A binder for this site had to cover a patch of nonpolar side chains while also accommodating the aspartate and glutamates beside it, which are costly to strip of water unless they gain a polar partner. The site was a mostly helical surface of a thymidylate synthase from an unclassified Sphingomonas, possibly a single domain of that protein, and the binder was a nanobody. Every structure and every effect on binding was predicted by computation, not measured.

Target sequence: MLIHRQGEWLSAVIGSQSVMMSTETGNYLSLSRIGSRIWELIAQPISLSALCDRLMQDFDVHPDLCRTEVEAFLQALVKHQAVSLSSAAG

Starting nanobody: QVQLQESGGGLVQPGGSLRLSCAASGRTSGGYVMSWFRQAPGKEREFVATALKLIDTTFYADSVQGRFTVSRDNAKNTVYLQMNSLKPEDTAVYYCAIRLLGSSPGVYDYWGQGTQVTVSS

A model of the two together, with the target as the first chain:
Amino acid sequence: MLIHRQGEWLSAVIGSQSVMMSTETGNYLSLSRIGSRIWELIAQPISLSALCDRLMQDFDVHPDLCRTEVEAFLQALVKHQAVSLSSAAG
Amino acid sequence: QVQLQESGGGLVQPGGSLRLSCAASGRTSGGYVMSWFRQAPGKEREFVATALKLIDTTFYADSVQGRFTVSRDNAKNTVYLQMNSLKPEDTAVYYCAIRLLGSSPGVYDYWGQGTQVTVSS
């Protein structure tokens, strides 16, 4: 499963958080430190497993917790049309 | 095994507020995703809110966005749901649910007994 950024989004740091705003819909998302790192790491298409590996290097977290929460976060990004997910055919 | 204790339900007038709590105990080491759901009479159970621990982010159903706030107390393994500006359509049994590490995406392993919230004049 590959993770792709979708849509046109602007980002800025406000205080200790990042904010993303869609230029297409006007919707915005506030991102925590780890959420912002996820957004950076998906600048190019990346698999869920590779994303989790990078986060474990950055944050020393348990693999299953990382996967569980990353999946929930990506579902929210899909809902906001910031991410699309694709799988290998078959 | 994991046990969930919900509390804070009750009867309130429209425009009122309630705060629900869900405490998790048992084998919760290693992490989990804890979410709030609700089920009104004659309707399917629906997602309400979640607060992610690692990513430190909250999500809400569209119907409650801006009125409900989910928060965590990690030291107590407890999640709260602050419900403001309550409406009659918020009347439901509210459930806390946990998805453990290693479970299938979107599948919740443990559910609380539920707490009744009634919004009525």
């Amino acid at each position: 499963m590959l993770i792709h950024r979708q849509g046109e989004w602007l980002s800025a740091v406000i205080g200790s958080q990042s904010v993303m705003m869609s230029t297409e819909t006007g919707n915005y998302l506030s991102l925590s430190r780890i959420g912002s790192r996820i957004w950076e790491l998906i600048a190019q298409p990346i698999s869920l497993s590779a994303l989790c590996d990078r986060l474990m290097q950055d944050f020393d977290v348990h693999p299953d917790l990382c996967r569980t929460e990353v999946e929930a976060f990506l579902q929210a990004l899909v809902k906001h049309q910031a991410v699309s997910l694709s799988s290998a055919a078959g | 095994q994991v046990q969930l204790q919900e509390s804070g339900g009750g009867l309130v007038q429209p425009g009122g507020s309630l705060r629900l709590s869900c405490a998790a105990s048992g084998r919760t080491s290693g992490g989990y995703v804890m979410s709030w759901f609700r089920q009104a009479p004659g309707k399917e159970r629906e997602f309400v809110a979640t607060a992610l621990k690692l990513i430190d982010t909250t999500f809400y159903a569209d119907s409650v966005q801006g009125r409900f706030t989910v928060s965590r107390d990690n030291a107590k393994n407890t999640v709260y749901l602050q419900m403001n500006s309550l409406k009659p359509e918020d009347t439901a049994v509210y459930y806390c649910a946990i998805r453990l590490l290693g479970s299938s995406p979107g599948v919740y392993d443990y559910w609380g007994q539920g707490t009744q919230v009634t919004v009525s004049s």

Residues were numbered sequentially along each chain, without an antibody numbering scheme. Each design was compared with the parent sequence, the best one up to that point.

The first design carried I55V in CDR2. The isoleucine had rested against target I38, E69, V70 and F73, with backbone hydrogen bonds to S32 and E69. The variant was a far poorer predicted binder, and its placement on the target was uncertain. Valine is one carbon shorter and probably left this nonpolar hollow underfilled.

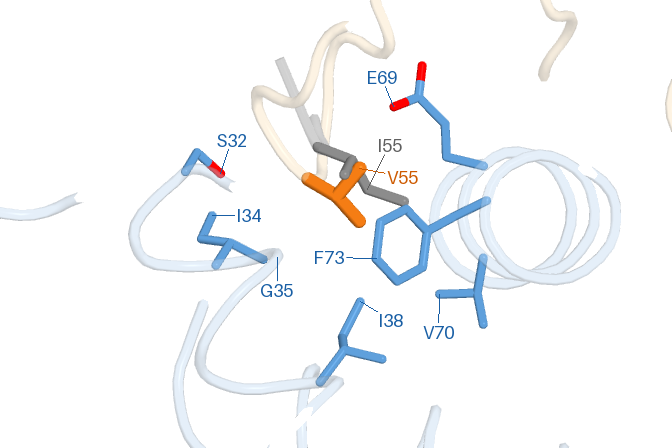
I55V with the old side chain in gray, the new one in orange, and target residues including I38, V70 and F73 in blue. Each close-up shows one of several predicted models, with close polar atoms joined by dashes; only those that persist from model to model count as bonds in the text.

F59L replaced a CDR2 ring that lay against target F73 and A76. This design came out behind in the prediction and had no reliable binding mode. Leucine kept the nonpolar character but may have lacked the broad, flat face needed against F73.

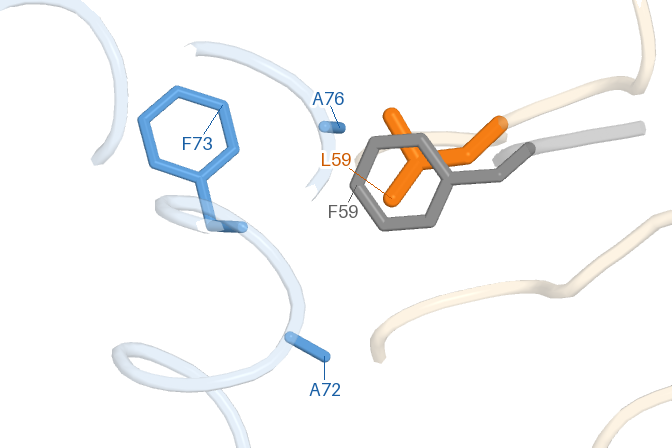
F59L beside target A72, F73 and A76.

T57S removed a methyl group from a CDR2 residue that only grazed target S32 and F73. The predicted binding hardly changed. Serine brushed the same residues and S30, so the methyl had apparently contributed little.

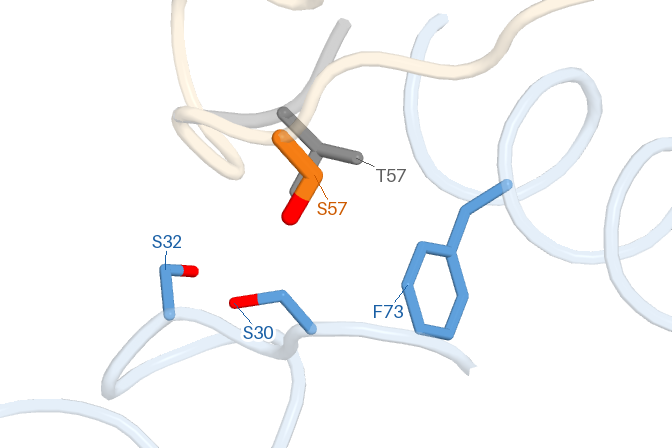
T57S beside target S30, S32 and F73.

L54H altered a CDR2 leucine nestled among target I34, V61, L65, C66 and E69, its backbone hydrogen-bonded to E69. The modelled interface deteriorated sharply, and no dependable docking emerged. Histidine's polar nitrogens would likely have found few partners in this largely greasy pocket.

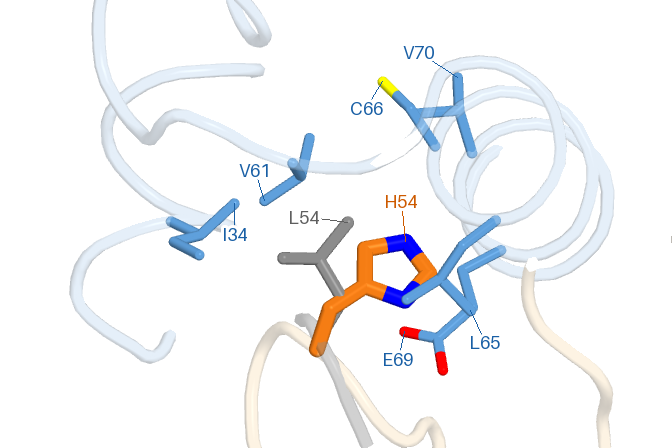
L54H laid onto the parent's pose, with target I34, V61, L65 and C66.

In CDR1, V33H replaced a valine that sat against target T68 and E69. The design fell far behind in the prediction, with its position on the target unresolved. A bulkier ring may not have fitted so close to the helix, even with an acidic neighbour available.

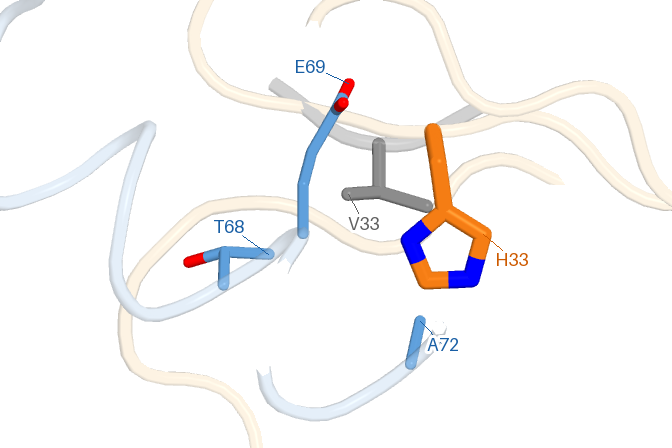
V33H beside target T68, E69 and A72.

L101I moved the branch point of a CDR3 side chain that touched target D64. The prediction stayed about level. Isoleucine touched D64 too, which suggested that the exact shape of a hydrocarbon mattered little here.

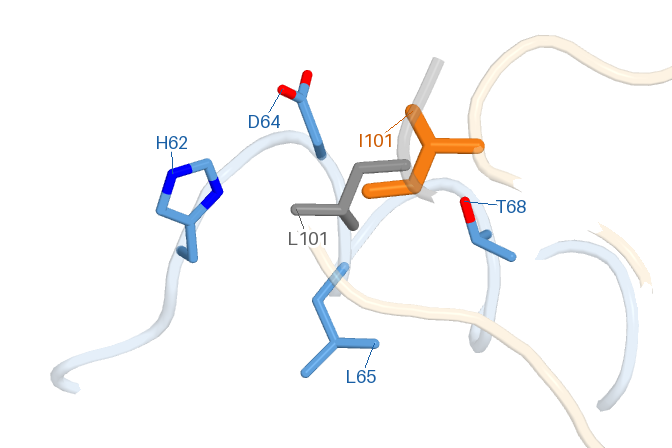
L101I near target H62, D64, L65 and T68.

R99G removed a CDR3 arginine that formed a salt bridge with target E71 and a hydrogen bond to the backbone of T68. The result was a poorer predicted binder that could not be placed with confidence. Glycine could supply neither side-chain interaction and may also have loosened the loop.

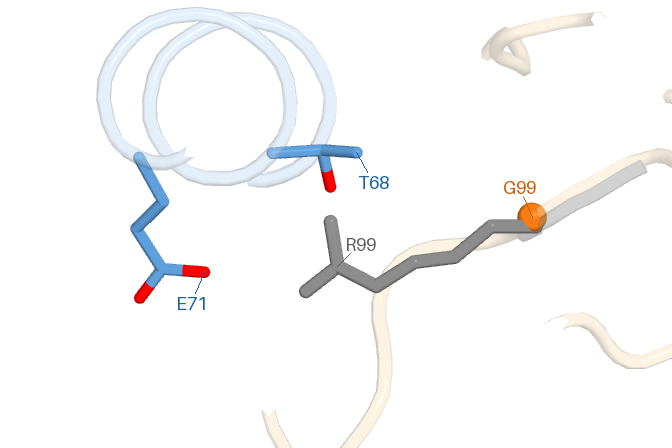
R99G laid onto the parent's pose, with target T68 and E71.

F59Y added a hydroxyl to the binder's ring against target F73 and A76. The modelled interface deteriorated, and the binding mode became uncertain. An aromatic ring alone was apparently insufficient, perhaps because the hydroxyl lacked room or a partner.

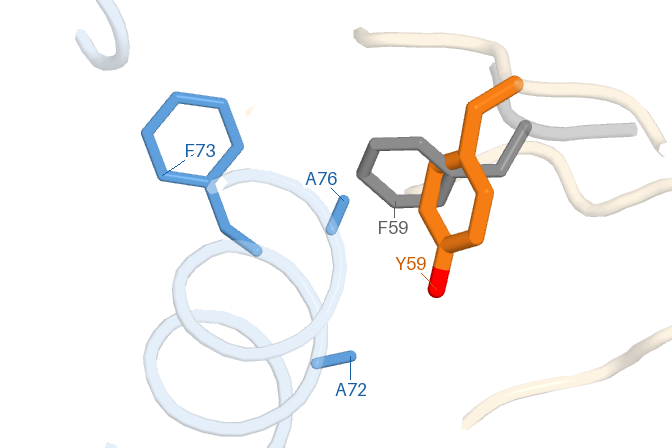
F59Y beside target A72, F73 and A76.

F59I put a branched aliphatic side chain in place of the same ring, next to target F73 and A76. It came out behind in the prediction, again without a trustworthy placement. Taken with leucine and tyrosine, this suggested that the spot favored a flat, wholly nonpolar ring.

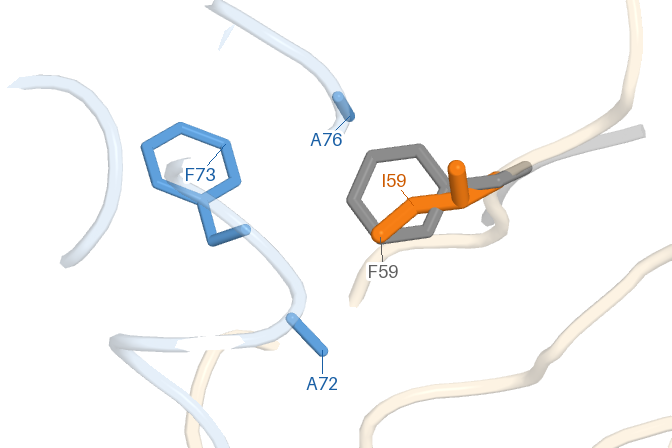
F59I beside target A72, F73 and A76.

L54F enlarged the leucine that contacted target I34, V61, L65, C66 and E69. This design was a far better predicted binder and became the parent sequence. The ring kept the first four contacts and reached the target's own F59. Packing against E69 dropped away, although the backbone hydrogen bond remained, and binder R99 lost its bond to the T68 backbone. Phenylalanine probably filled the pocket more completely, without the polarity that histidine had brought.

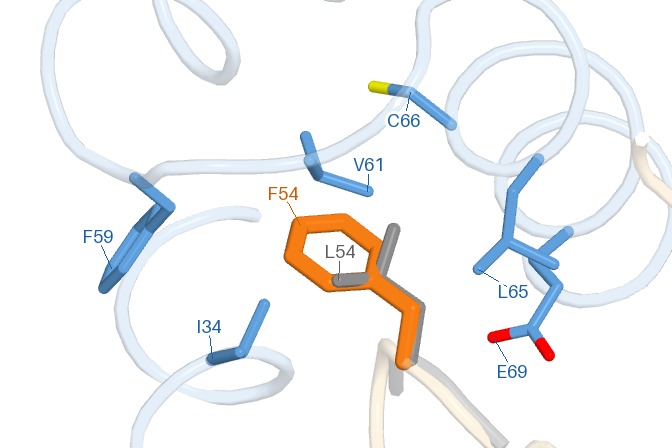
L54F among target I34, F59, V61, L65, C66 and E69.

On this new parent, K53R changed a CDR2 residue whose contact was a backbone hydrogen bond to target E69. Predicted binding was essentially unchanged. Arginine kept that bond and touched L65, while binder R99 regained its bond to T68. These additions brought no clear benefit, and K53 stayed.

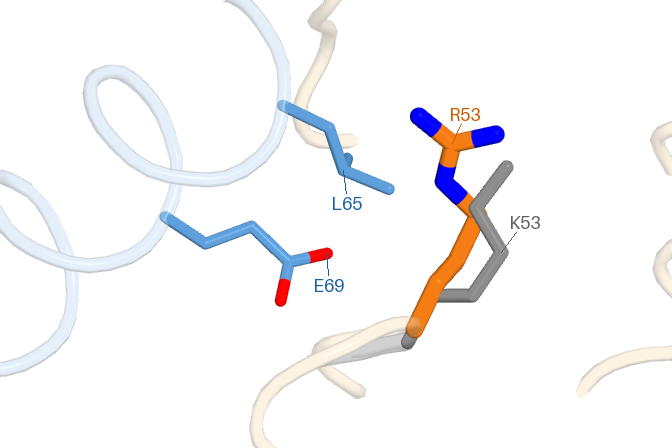
K53R beside target L65 and E69.

G106R placed a long, charged side chain at a CDR3 glycine that just skimmed target Q75. The modelled interface deteriorated greatly. Arginine found no consistent partner on the target, and binder T57 lost a hydrogen bond that it made to the S32 backbone in the parent. The contacts did not fully explain the drop, though the loop may have needed glycine's small size or flexibility.

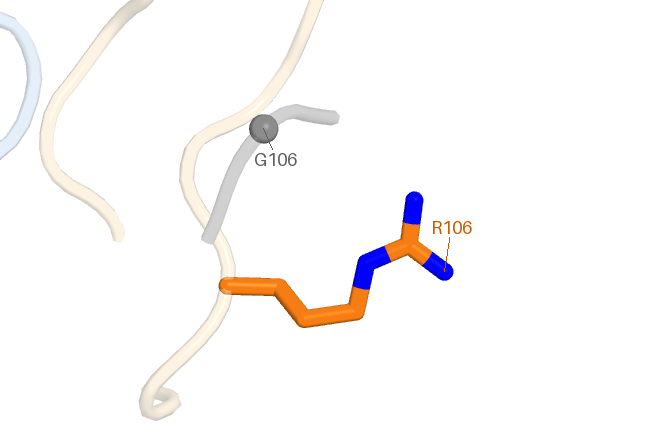
G106R with the old binder laid onto the new pose and no target residue close enough to be drawn.

L101T made a smaller, polar residue of the leucine, which in this parent touched target D64 and R67. The design came out ahead in the prediction and was carried forward, giving L54F+L101T. Threonine kept the D64 contact and hydrogen-bonded to T68. Elsewhere in the binder, R99 recovered its bond to the T68 backbone and P105 settled against E71. A hydroxyl likely suited this polar edge better than either leucine or isoleucine had.

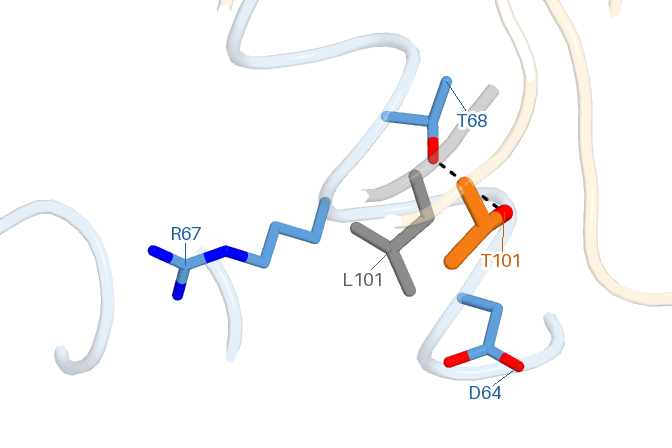
L101T beside target D64, R67 and T68.

T57Q lengthened a threonine that by then lay against target L31 and hydrogen-bonded to S32, including its backbone. The modelled interface improved, and this edit also joined the parent sequence. Glutamine preserved those interactions, added a hydrogen bond to the S30 backbone and leaned on F73, while binder F59 lost a contact with target L29. The longer amide apparently reached backbone groups on the strand that serine and threonine could not bond to.

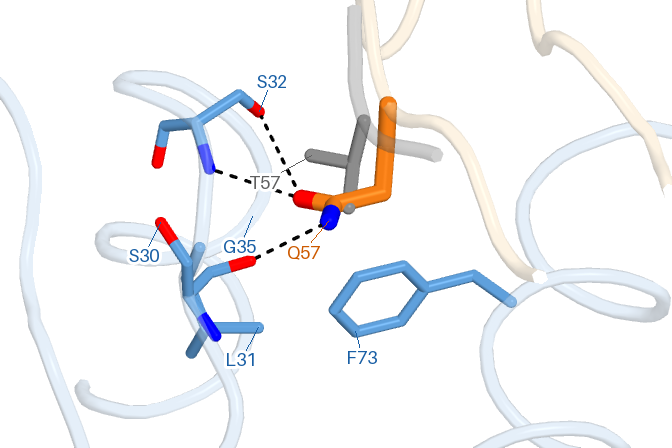
T57Q among target S30, L31, S32, G35 and F73.

G30S gave a side chain to a CDR1 glycine in only glancing contact with target D64. The design was neither ahead nor behind in the prediction, and the parent was retained. Serine touched H62 and hydrogen-bonded to D64, but such a bond at the rim may have done little more than replace one to water.

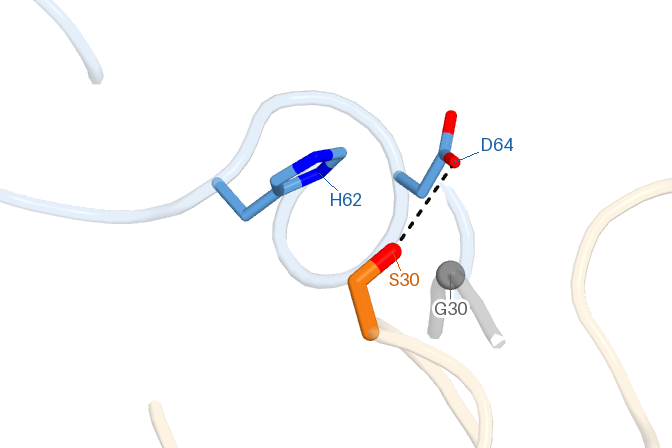
G30S beside target H62 and D64.

T101N exchanged the threonine that touched target D64 and hydrogen-bonded to T68 for an amide. It was a comparable predicted binder, so threonine remained. Asparagine made both contacts, consistent with this position favoring a small hydrogen-bonding group of either kind.

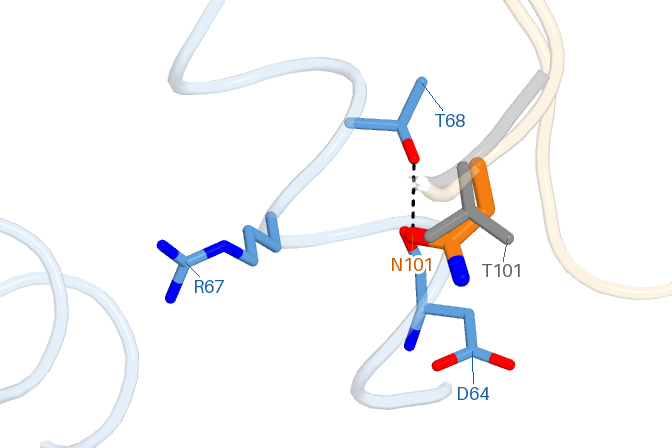
T101N beside target D64, R67 and T68.

The best design overall was L54F+T57Q+L101T, a far better predicted binder than the starting nanobody, with a confidently modelled interface.

Final sequence: QVQLQESGGGLVQPGGSLRLSCAASGRTSGGYVMSWFRQAPGKEREFVATALKFIDQTFYADSVQGRFTVSRDNAKNTVYLQMNSLKPEDTAVYYCAIRLTGSSPGVYDYWGQGTQVTVSS

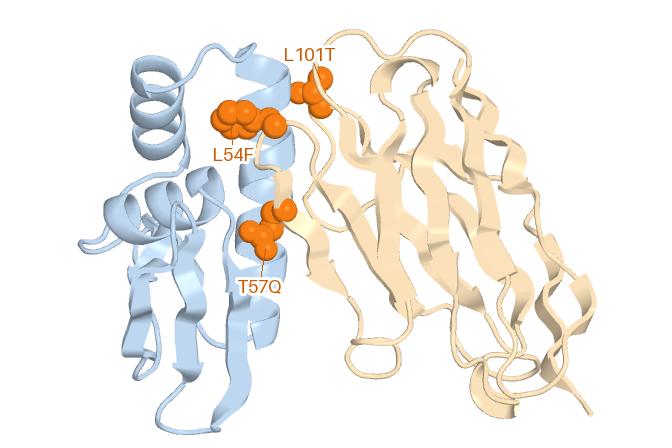
The final complex, with the target in pale blue, the binder in pale orange and the side chains that differ from the start as orange spheres.

The predictions favored a nonpolar core supplied by CDR2: phenylalanine at binder position 54 in the pocket of target I34, F59, V61, L65 and C66, isoleucine at 55 against I38, V70 and F73, and phenylalanine at 59 against F73 and A76. The backbone of binder residues 53 to 55 hydrogen-bonded to target E69. Around that core, they favored polar side chains with partners in reach: glutamine at 57 for target S30 and S32, arginine at 99 for E71, and threonine or asparagine at 101 for T68. They disfavored histidine at 54 or 33, shortening I55, removing the R99 side chain, arginine in place of G106, and leucine, isoleucine or tyrosine at 59. Extra contacts from binder positions 30 and 53 gave no clear predicted gain.